A tyrosine on one strand of phenylacetic acid degradation protein, a bacterial target, lay in the middle of the site studied here. Around it were small hydrophobic side chains, a scattering of charges and a short loop. The binder was a nanobody, altered in successive trials, each built on and compared with the best design so far, called the baseline. All structures and binding outcomes came from computational prediction, and none was measured.

Target sequence: MGTFKTVEEAAAFFKNDRFATENGVELVELDDEHALTRLVIEPRHRNAIGAVMGGAIFTLADLAISAHGTQLYKPVIGMDNNIHYLSGAKGDVLYAKSRCLKNGRTTIILEAEVTDDTGRLLAVMTGTAFKLKPAD

Starting nanobody: QVQLQESGGGLVQPGGSLRLSCAASGSIVKPDIMGWYRQVPGKERELVATISSSGKEYFADSARGRFTISRGNAKNTVYLQMNNLKPEDTAVYYCWSLVLGRGMSHTWGQGTQVTVSS

Backbone model:
Amino acid sequence: MGTFKTVEEAAAFFKNDRFATENGVELVELDDEHALTRLVIEPRHRNAIGAVMGGAIFTLADLAISAHGTQLYKPVIGMDNNIHYLSGAKGDVLYAKSRCLKNGRTTIILEAEVTDDTGRLLAVMTGTAFKLKPAD
Amino acid sequence: QVQLQESGGGLVQPGGSLRLSCAASGSIVKPDIMGWYRQVPGKERELVATISSSGKEYFADSARGRFTISRGNAKNTVYLQMNNLKPEDTAVYYCWSLVLGRGMSHTWGQGTQVTVSS
Repeated sequence: MGTFKTVEEAAAFFKNDRFATENGVELVELDDEHALTRLVIEPRHRNAIGAVMGGAIFTLADLAISAHGTQLYKPVIGMDNNIHYLSGAKGDVLYAKSRCLKNGRTTIILEAEVTDDTGRLLAVMTGTAFKLKPAD
Repeated sequence: QVQLQESGGGLVQPGGSLRLSCAASGSIVKPDIMGWYRQVPGKERELVATISSSGKEYFADSARGRFTISRGNAKNTVYLQMNNLKPEDTAVYYCWSLVLGRGMSHTWGQGTQVTVSS
């Protein structure tokens, strides 16, 4: 039986992701089927021409994938993330929703879609979480 | 497909309260996010409050401390309790829902007028 698989344990872990959380990325939902993260856009997230920074979108999606991977197996580390930026944001709130494509023996393959509050699909990320083992 | 039916708008004096309701129906797909936007004529719609399927809330600065958002889990209904209303809260309030992922969709309600005046 896992010693530290609680909501409190997960919340403590995500507080320590300060690059994401201090920039406004917040975990909204987490279960075995998905993670959902949210970012309310502020001027600090925009570049000099007013477009939402690609790095902010990446960070939003990365937290969703990382949280979902950790939910399915702890500990994990990210091996890779690939993001395709599809459209610029029109709304003021961004969401990333993950799903697991494959939970394998040594890796977990996940996807996150980034959508703004107008329903516009902004980006799609795929990522690989590598299962680190205390029992390897 | 989700359909949204709003109620509870009206005329109220400053300092008063109103409770807006929004019932989601017509689809077995549960929204990831439901909430409320408002629009003053001549201005862009602005976010007021949201609530996730797990109950995680968000409030815009203008609403924080005065408004609460909740849902009736048994009826797929979202409520916005607005207290200590001010003239600047006068707007059309739209219920809003968002389904994320492969079946992505978003839906707006028809809007309900809230007017705060003496």

Residues are numbered sequentially along each chain, with no antibody numbering scheme. In the starting model, the nanobody's Ile33, Trp96, Leu98 and Leu100 gathered around that tyrosine, the target's Tyr95. CDR2 hydrogen-bonded to the target's Glu29 and reached across to its Val28, Arg38 and Val40. CDR3 and the framework residue Tyr37 met the target loop running from Asp117 to Gly119.

Trial 1 made the swap R102Y in CDR3, after which the target was predicted to be bound worse than by the baseline. The binder's Arg102 had only grazed the target's Glu113, yet with tyrosine there the nanobody could not be placed reliably. So faint a contact did not explain the loss.

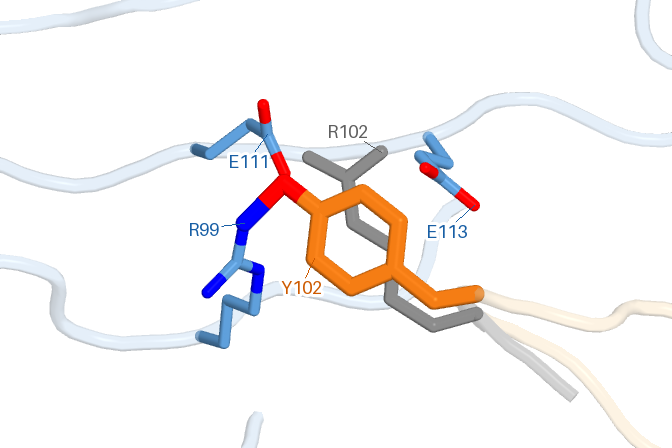
R102Y near the target's Arg99, Glu111 and Glu113, with the old side chain in gray, the new one in orange and target residues in blue. Only one of the repeated predictions is pictured each time, with dashes for its possible hydrogen bonds; the text counts only contacts that most of the models share.

Trial 2 combined Y58H/R102E, and the modelled interface bound worse. Tyr58 in CDR2 had rested against the target's Arg38 and Val40, and histidine offered a smaller, more polar ring. The other swap reversed a binder charge near the target's acidic Glu113. No dependable complex emerged, and either change could have been responsible.

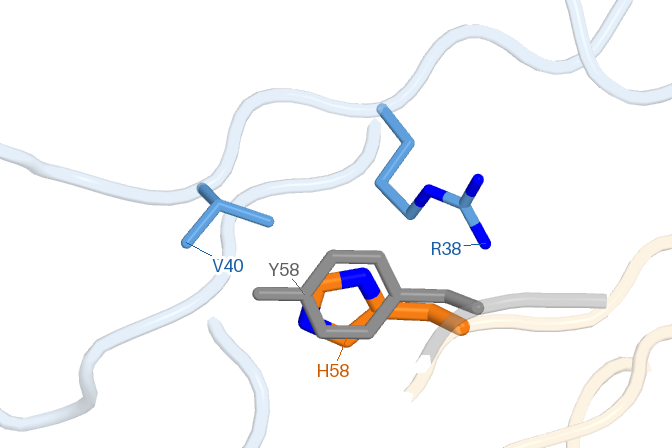
Y58H beside the target's Arg38 and Val40.

Trial 3 tested Y58E alone. Computationally, this binder compared unfavorably with the baseline, and its position on the target became uncertain. A glutamate might seem a natural partner for the target's Arg38, but the binder's tyrosine had lain against both that arginine and Val40. The broad ring probably supplied a surface that a carboxylate could not replace.

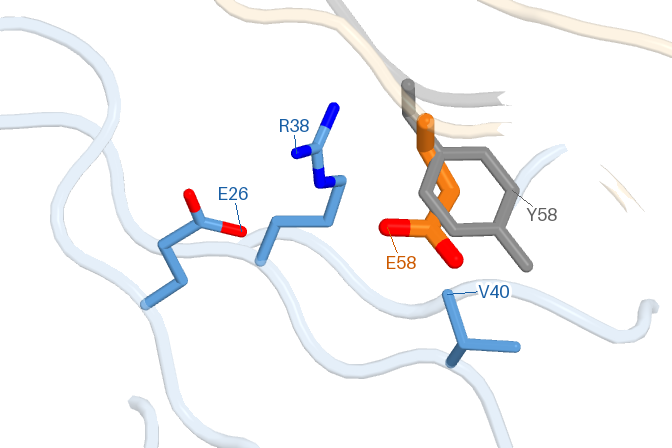
Y58E with the target's Glu26, Arg38 and Val40.

Trial 4 introduced L100F, and predicted affinity worsened. Leu100 in CDR3 had nestled among the target's Leu36, Tyr95, Lys97 and Thr115. Phenylalanine kept the hydrophobic character but gave no trustworthy binding arrangement, suggesting that a larger, rigid ring fitted this spot poorly.

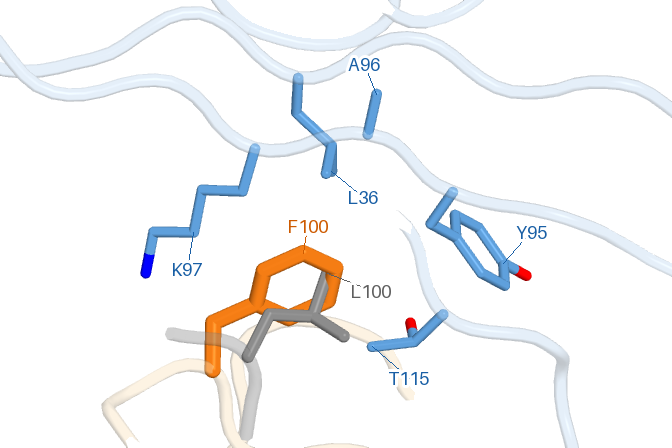
L100F among the target's Leu36, Tyr95, Lys97 and Thr115.

In trial 5, following R102W, the target was expected to be bound less well than by the baseline. The binder's light touch on the target's Glu113 again gave way to an unresolved complex. Every replacement of Arg102 had removed its positive charge, so a loose attraction to nearby acidic groups may have mattered, although the contacts could not establish this.

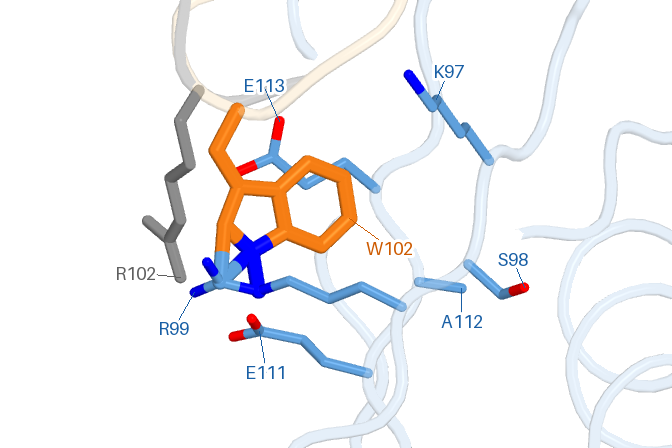
R102W near the target's Lys97, Arg99, Glu111 and Glu113.

Trial 6 made the swap S54G, and the computed interface bound better. Ser54 in CDR2 had hydrogen-bonded to the backbone of the target's Val28, leaned on Glu29 and bonded to that glutamate through its own backbone. Glycine retained only the backbone bond to Glu29. Elsewhere, the binder's Asp32 no longer sat close to the like charge of Glu29. Glycine's conformational freedom may have let the loop settle and ease that repulsion. S54G entered the baseline.

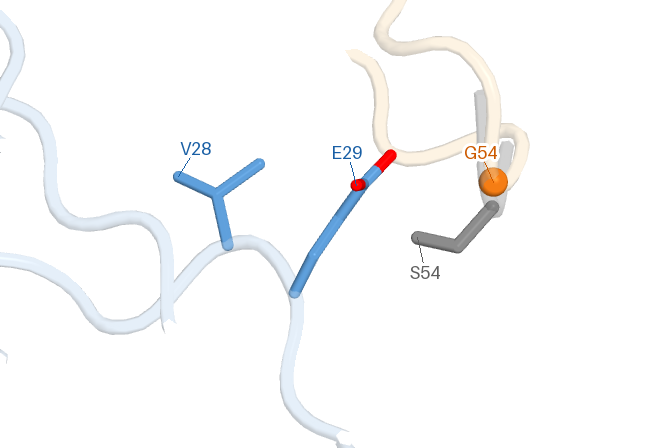
S54G beside the target's Val28 and Glu29.

Trial 7 brought in H106A, and the modelled binder compared very favorably with the baseline. His106 in CDR3 had hydrogen-bonded to the backbone of the target's Thr118 and pressed against Thr118 and Gly119. Alanine simply touched Thr118, while the binder's Ile33 regained contact with the target's Leu36. Removing bulk beside the target loop plausibly let the whole nanobody seat better, outweighing the lost hydrogen bond. H106A was carried forward with S54G.

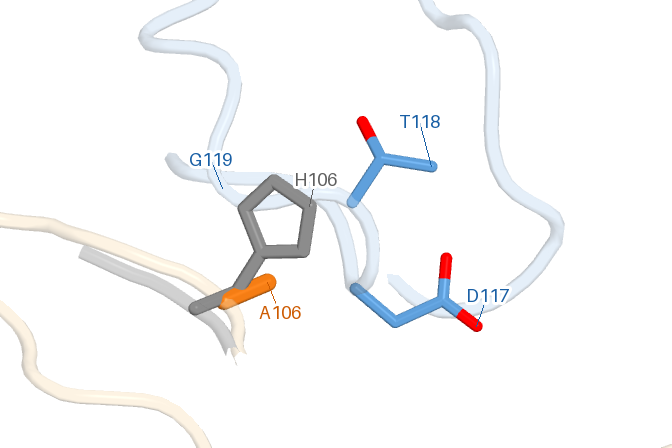
H106A against the target's Asp117, Thr118 and Gly119.

Trial 8 introduced S52R, and predicted affinity fell sharply. Ser52 in CDR2 had been tucked against the target's Glu29, forming a hydrogen bond with it. Arginine offered a complementary charge, but no credible complex was found. Its long side chain probably had no room where the serine had fitted.

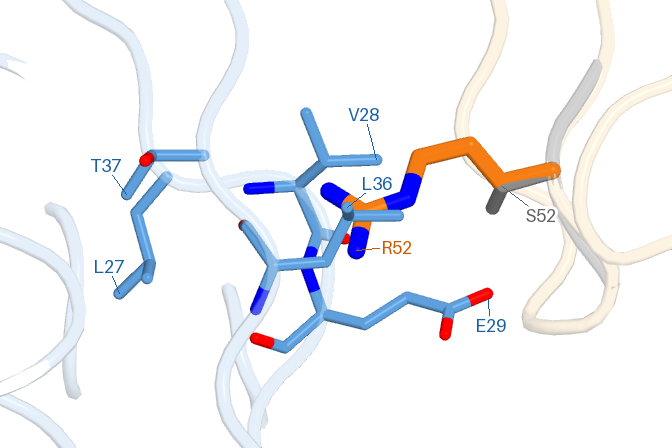
S52R, laid onto the earlier design's pose, near the target's Val28, Glu29 and Leu36.

In trial 9, following K56Y/A106V, the target was predicted to be bound far worse than by the baseline. Lys56 in CDR2 had been lying against the target's Val28, and tyrosine kept that contact while adding a hydrogen bond to Glu26. The binder's Val106 reached the target's Gly119 as well as Thr118, but the binder's Met104 lost its own contact with Gly119. Renewed bulk at position 106 may have displaced CDR3, though the two swaps could not be judged separately.

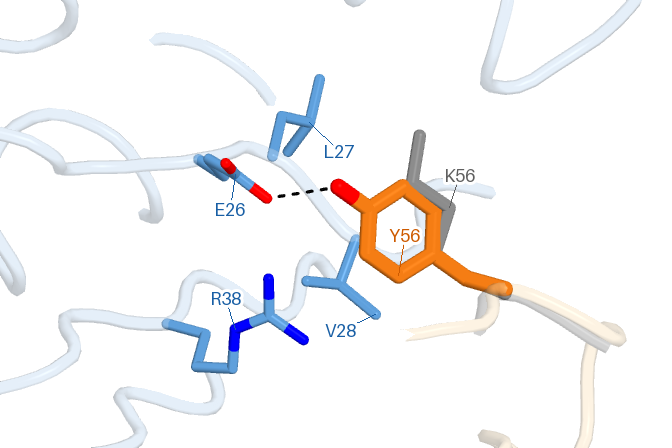
K56Y with the target's Glu26, Val28 and Arg38.

Trial 10 paired E57D/Y58I in CDR2, and the modelled interface bound much worse. The binder's Glu57 had just brushed the target's Arg38, and the shorter aspartate made no lasting contact. Isoleucine at position 58 still met Arg38 but no longer reached Val40, and the binder's Met104 again left the target's Gly119. Losing the ring's reach was a plausible cause, with the share due to E57D unknown.

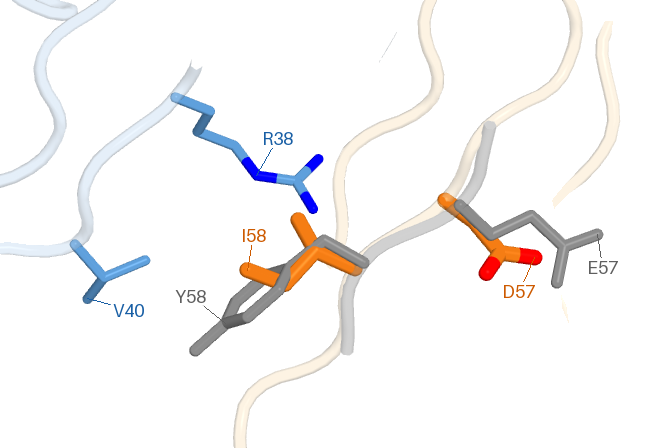
E57D/Y58I near the target's Arg38 and Val40.

Trial 11 combined S53N/Y58I. Computationally, this binder compared very unfavorably with the baseline. Ser53 in CDR2 had bonded to the target's Glu29 through both backbone and side chain, whereas asparagine kept only the backbone bond. Isoleucine once more held the target's Arg38 without Val40, and the binder's Arg102 came close to the like charge of the target's Arg99. The shared Y58I swap was a likely suspect in both trials, but it was never tested alone.

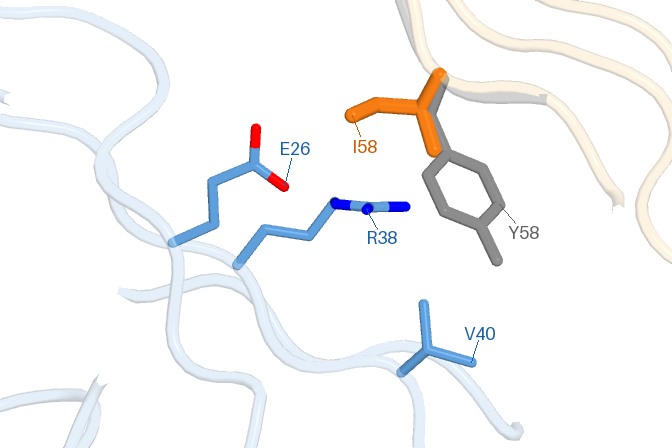
Y58I with the target's Glu26, Arg38 and Val40.

Trial 12 introduced K30I/S53R, and predicted affinity improved. Position 30 in CDR1 made no persistent target contact as either lysine or isoleucine. The binder's Arg53 kept the backbone bond to the target's Glu29, gave up serine's side-chain bond and sat near the target's positive Lys97. These contacts did not account for the gain, and neither swap could be credited alone. Both joined the baseline.

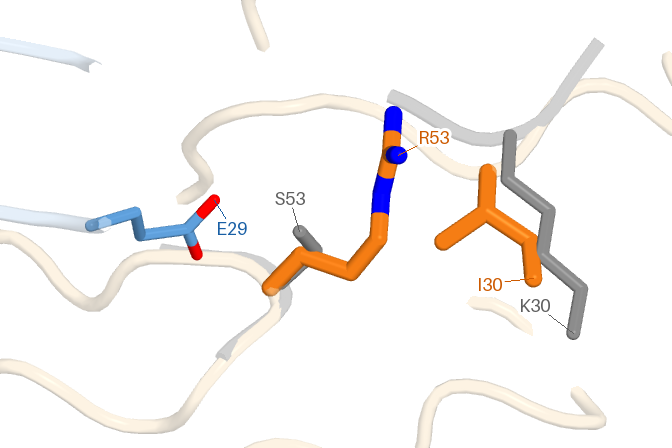
K30I/S53R, shown with the target's Glu29.

Trial 13 repeated S52R on the updated baseline, after which the target was expected to be bound far less well. The binder again lost serine's snug hydrogen bond to the target's Glu29, and again could not be positioned with any certainty. The same result in two backgrounds strengthened the inference that arginine was too large here.

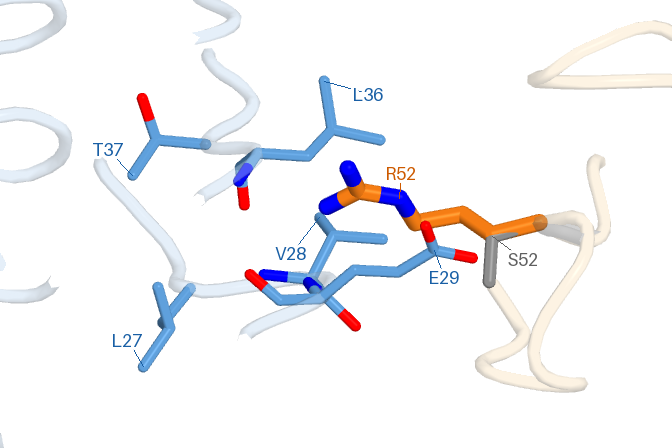
S52R, superimposed on the earlier design's pose, beside the target's Val28, Glu29 and Leu36.

Trial 14 made the swap W96L in CDR3, and the computed interface bound worse. Trp96 had spanned the target's Tyr95 and Asp117 and hydrogen-bonded to the Asp117 backbone. Leucine, smaller and lacking the ring NH, only skimmed Asp117. The binder's Asp32, Leu98 and Leu100 picked up contacts with the target's Lys97, Asp117 and Tyr95, respectively, while its Met104 lost Gly119. This rearrangement apparently could not make up for the missing indole.

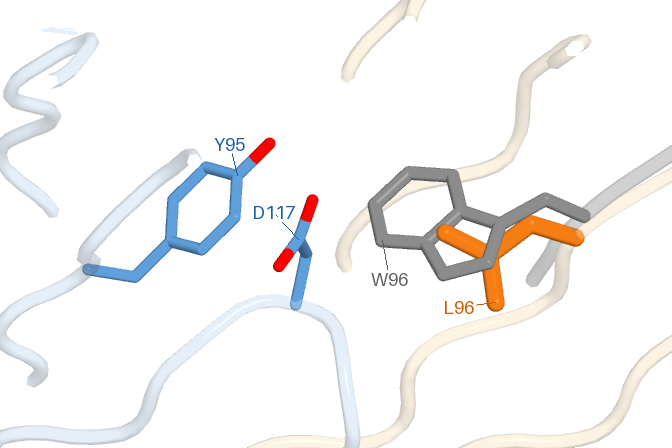
W96L with the target's Tyr95 and Asp117.

Trial 15 tested K56F, and the modelled binder compared far less favorably than the baseline. Phenylalanine touched the target's Val28 just as lysine had, while the binder's Met104 slipped away from the target's Gly119. The local contact explained little. Both aromatic replacements, however, removed a flexible positive side chain near the target's Glu26, with which Lys56 had formed a salt bridge in the starting model. That charge or flexibility may have been useful.

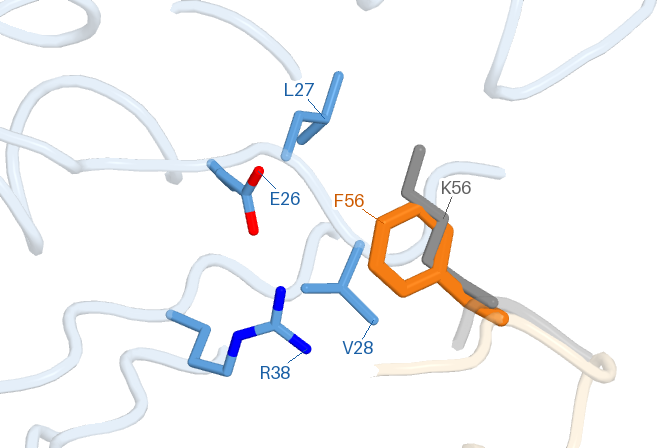
K56F near the target's Glu26, Val28 and Arg38.

Trial 16 introduced S52E, and predicted affinity dropped steeply. In place of serine's contacts with the target's Glu29, the glutamate lay against Val28 and formed a salt bridge with Arg38. The binder's Lys56 also recovered its salt bridge to the target's Glu26. The new ion pairs evidently did not compensate, perhaps because a longer, negative side chain could not occupy the tight space beside Glu29.

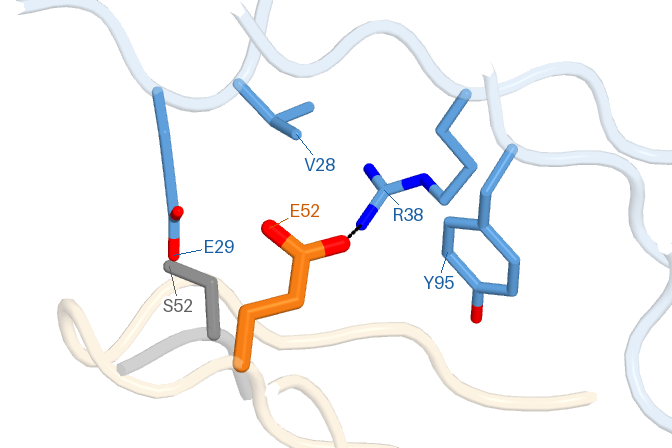
S52E among the target's Val28, Glu29, Arg38 and Tyr95.

In trial 17, following Y58Q/A106L, the target was predicted to be bound worse than by the baseline. The binder's Gln58 kept the target's Arg38 but lost Val40, and its Leu106 extended to Gly119 as well as Thr118. The effects spread: the binder's Arg53 lost its backbone bond to the target's Glu29, Trp96 left Tyr95 and Met104 left Leu121, although Asp32 gained contact with Lys97 and Leu100 with Tyr95. Either the missing ring or the added bulk could have shifted the nanobody.

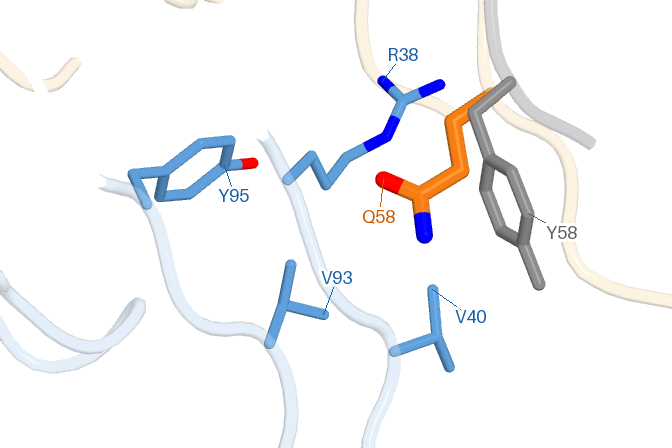
Y58Q with the target's Arg38, Val40, Val93 and Tyr95.

Trial 18 made the swap S52A, and the modelled interface bound about the same. Alanine stayed against the target's Glu29 without the hydrogen bond. Alongside the arginine and glutamate results, this suggested that small size mattered more at binder position 52 than the hydroxyl did. The baseline kept its serine.

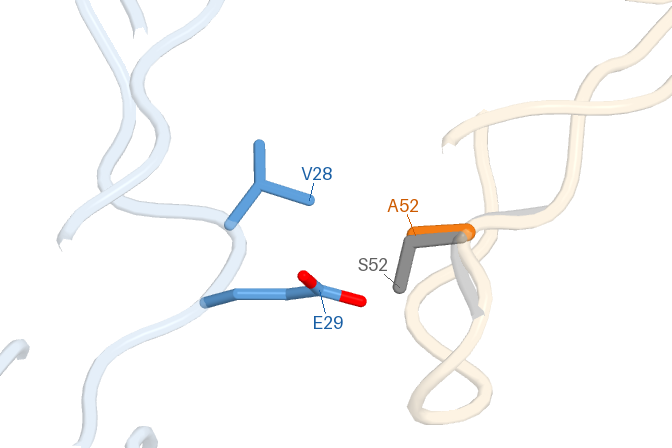
S52A beside the target's Val28 and Glu29.

The best design overall was the one from trial 12, carrying K30I/S53R/S54G/H106A. It was predicted to bind far better than the starting nanobody, and its interface was modelled with confidence.

Final nanobody: QVQLQESGGGLVQPGGSLRLSCAASGSIVIPDIMGWYRQVPGKERELVATISRGGKEYFADSARGRFTISRGNAKNTVYLQMNNLKPEDTAVYYCWSLVLGRGMSATWGQGTQVTVSS

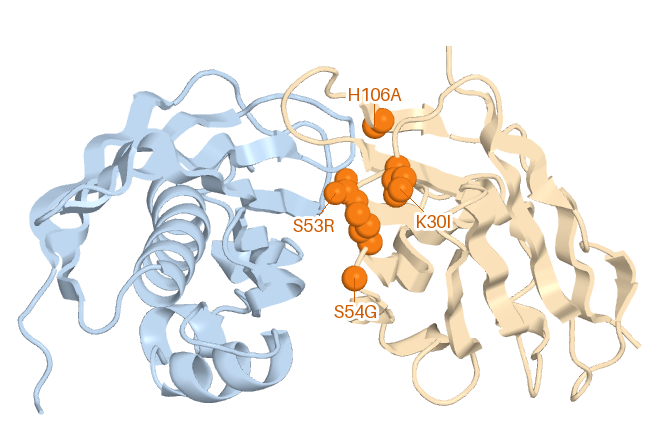
The whole final complex, with the target in pale blue, the binder in pale orange and the side chains that differ from the start as orange spheres.

Taken together, the predictions favored a binder that covered the target's Tyr95 with hydrophobic side chains, here Ile33, Leu98 and especially Trp96, which also bonded to the backbone of the target's Asp117. They preferred leucine to phenylalanine at binder position 100, against the target's Lys97 and Thr115, and tyrosine at position 58, spanning Arg38 and Val40. The binder's Asp32 salt bridge to Lys97, Tyr37 hydrogen bond to Asp117 and Met104 contacts with Thr115, Gly119 and Leu121 completed the core, though those positions were never varied.

Elsewhere the predictions favored small side chains: alanine at binder position 106 beside the target's Thr118, serine or alanine at 52 beside Glu29, and glycine at 54, with the backbone of positions 53 and 54 bonding to that glutamate. They also favored keeping the binder's Lys56 and Arg102 over aromatic replacements. The changes to avoid, by these predictions, were long charged residues at 52, loss of the rings at 58 and 96, and probably renewed bulk at 106, even when a swap offered an extra contact or salt bridge.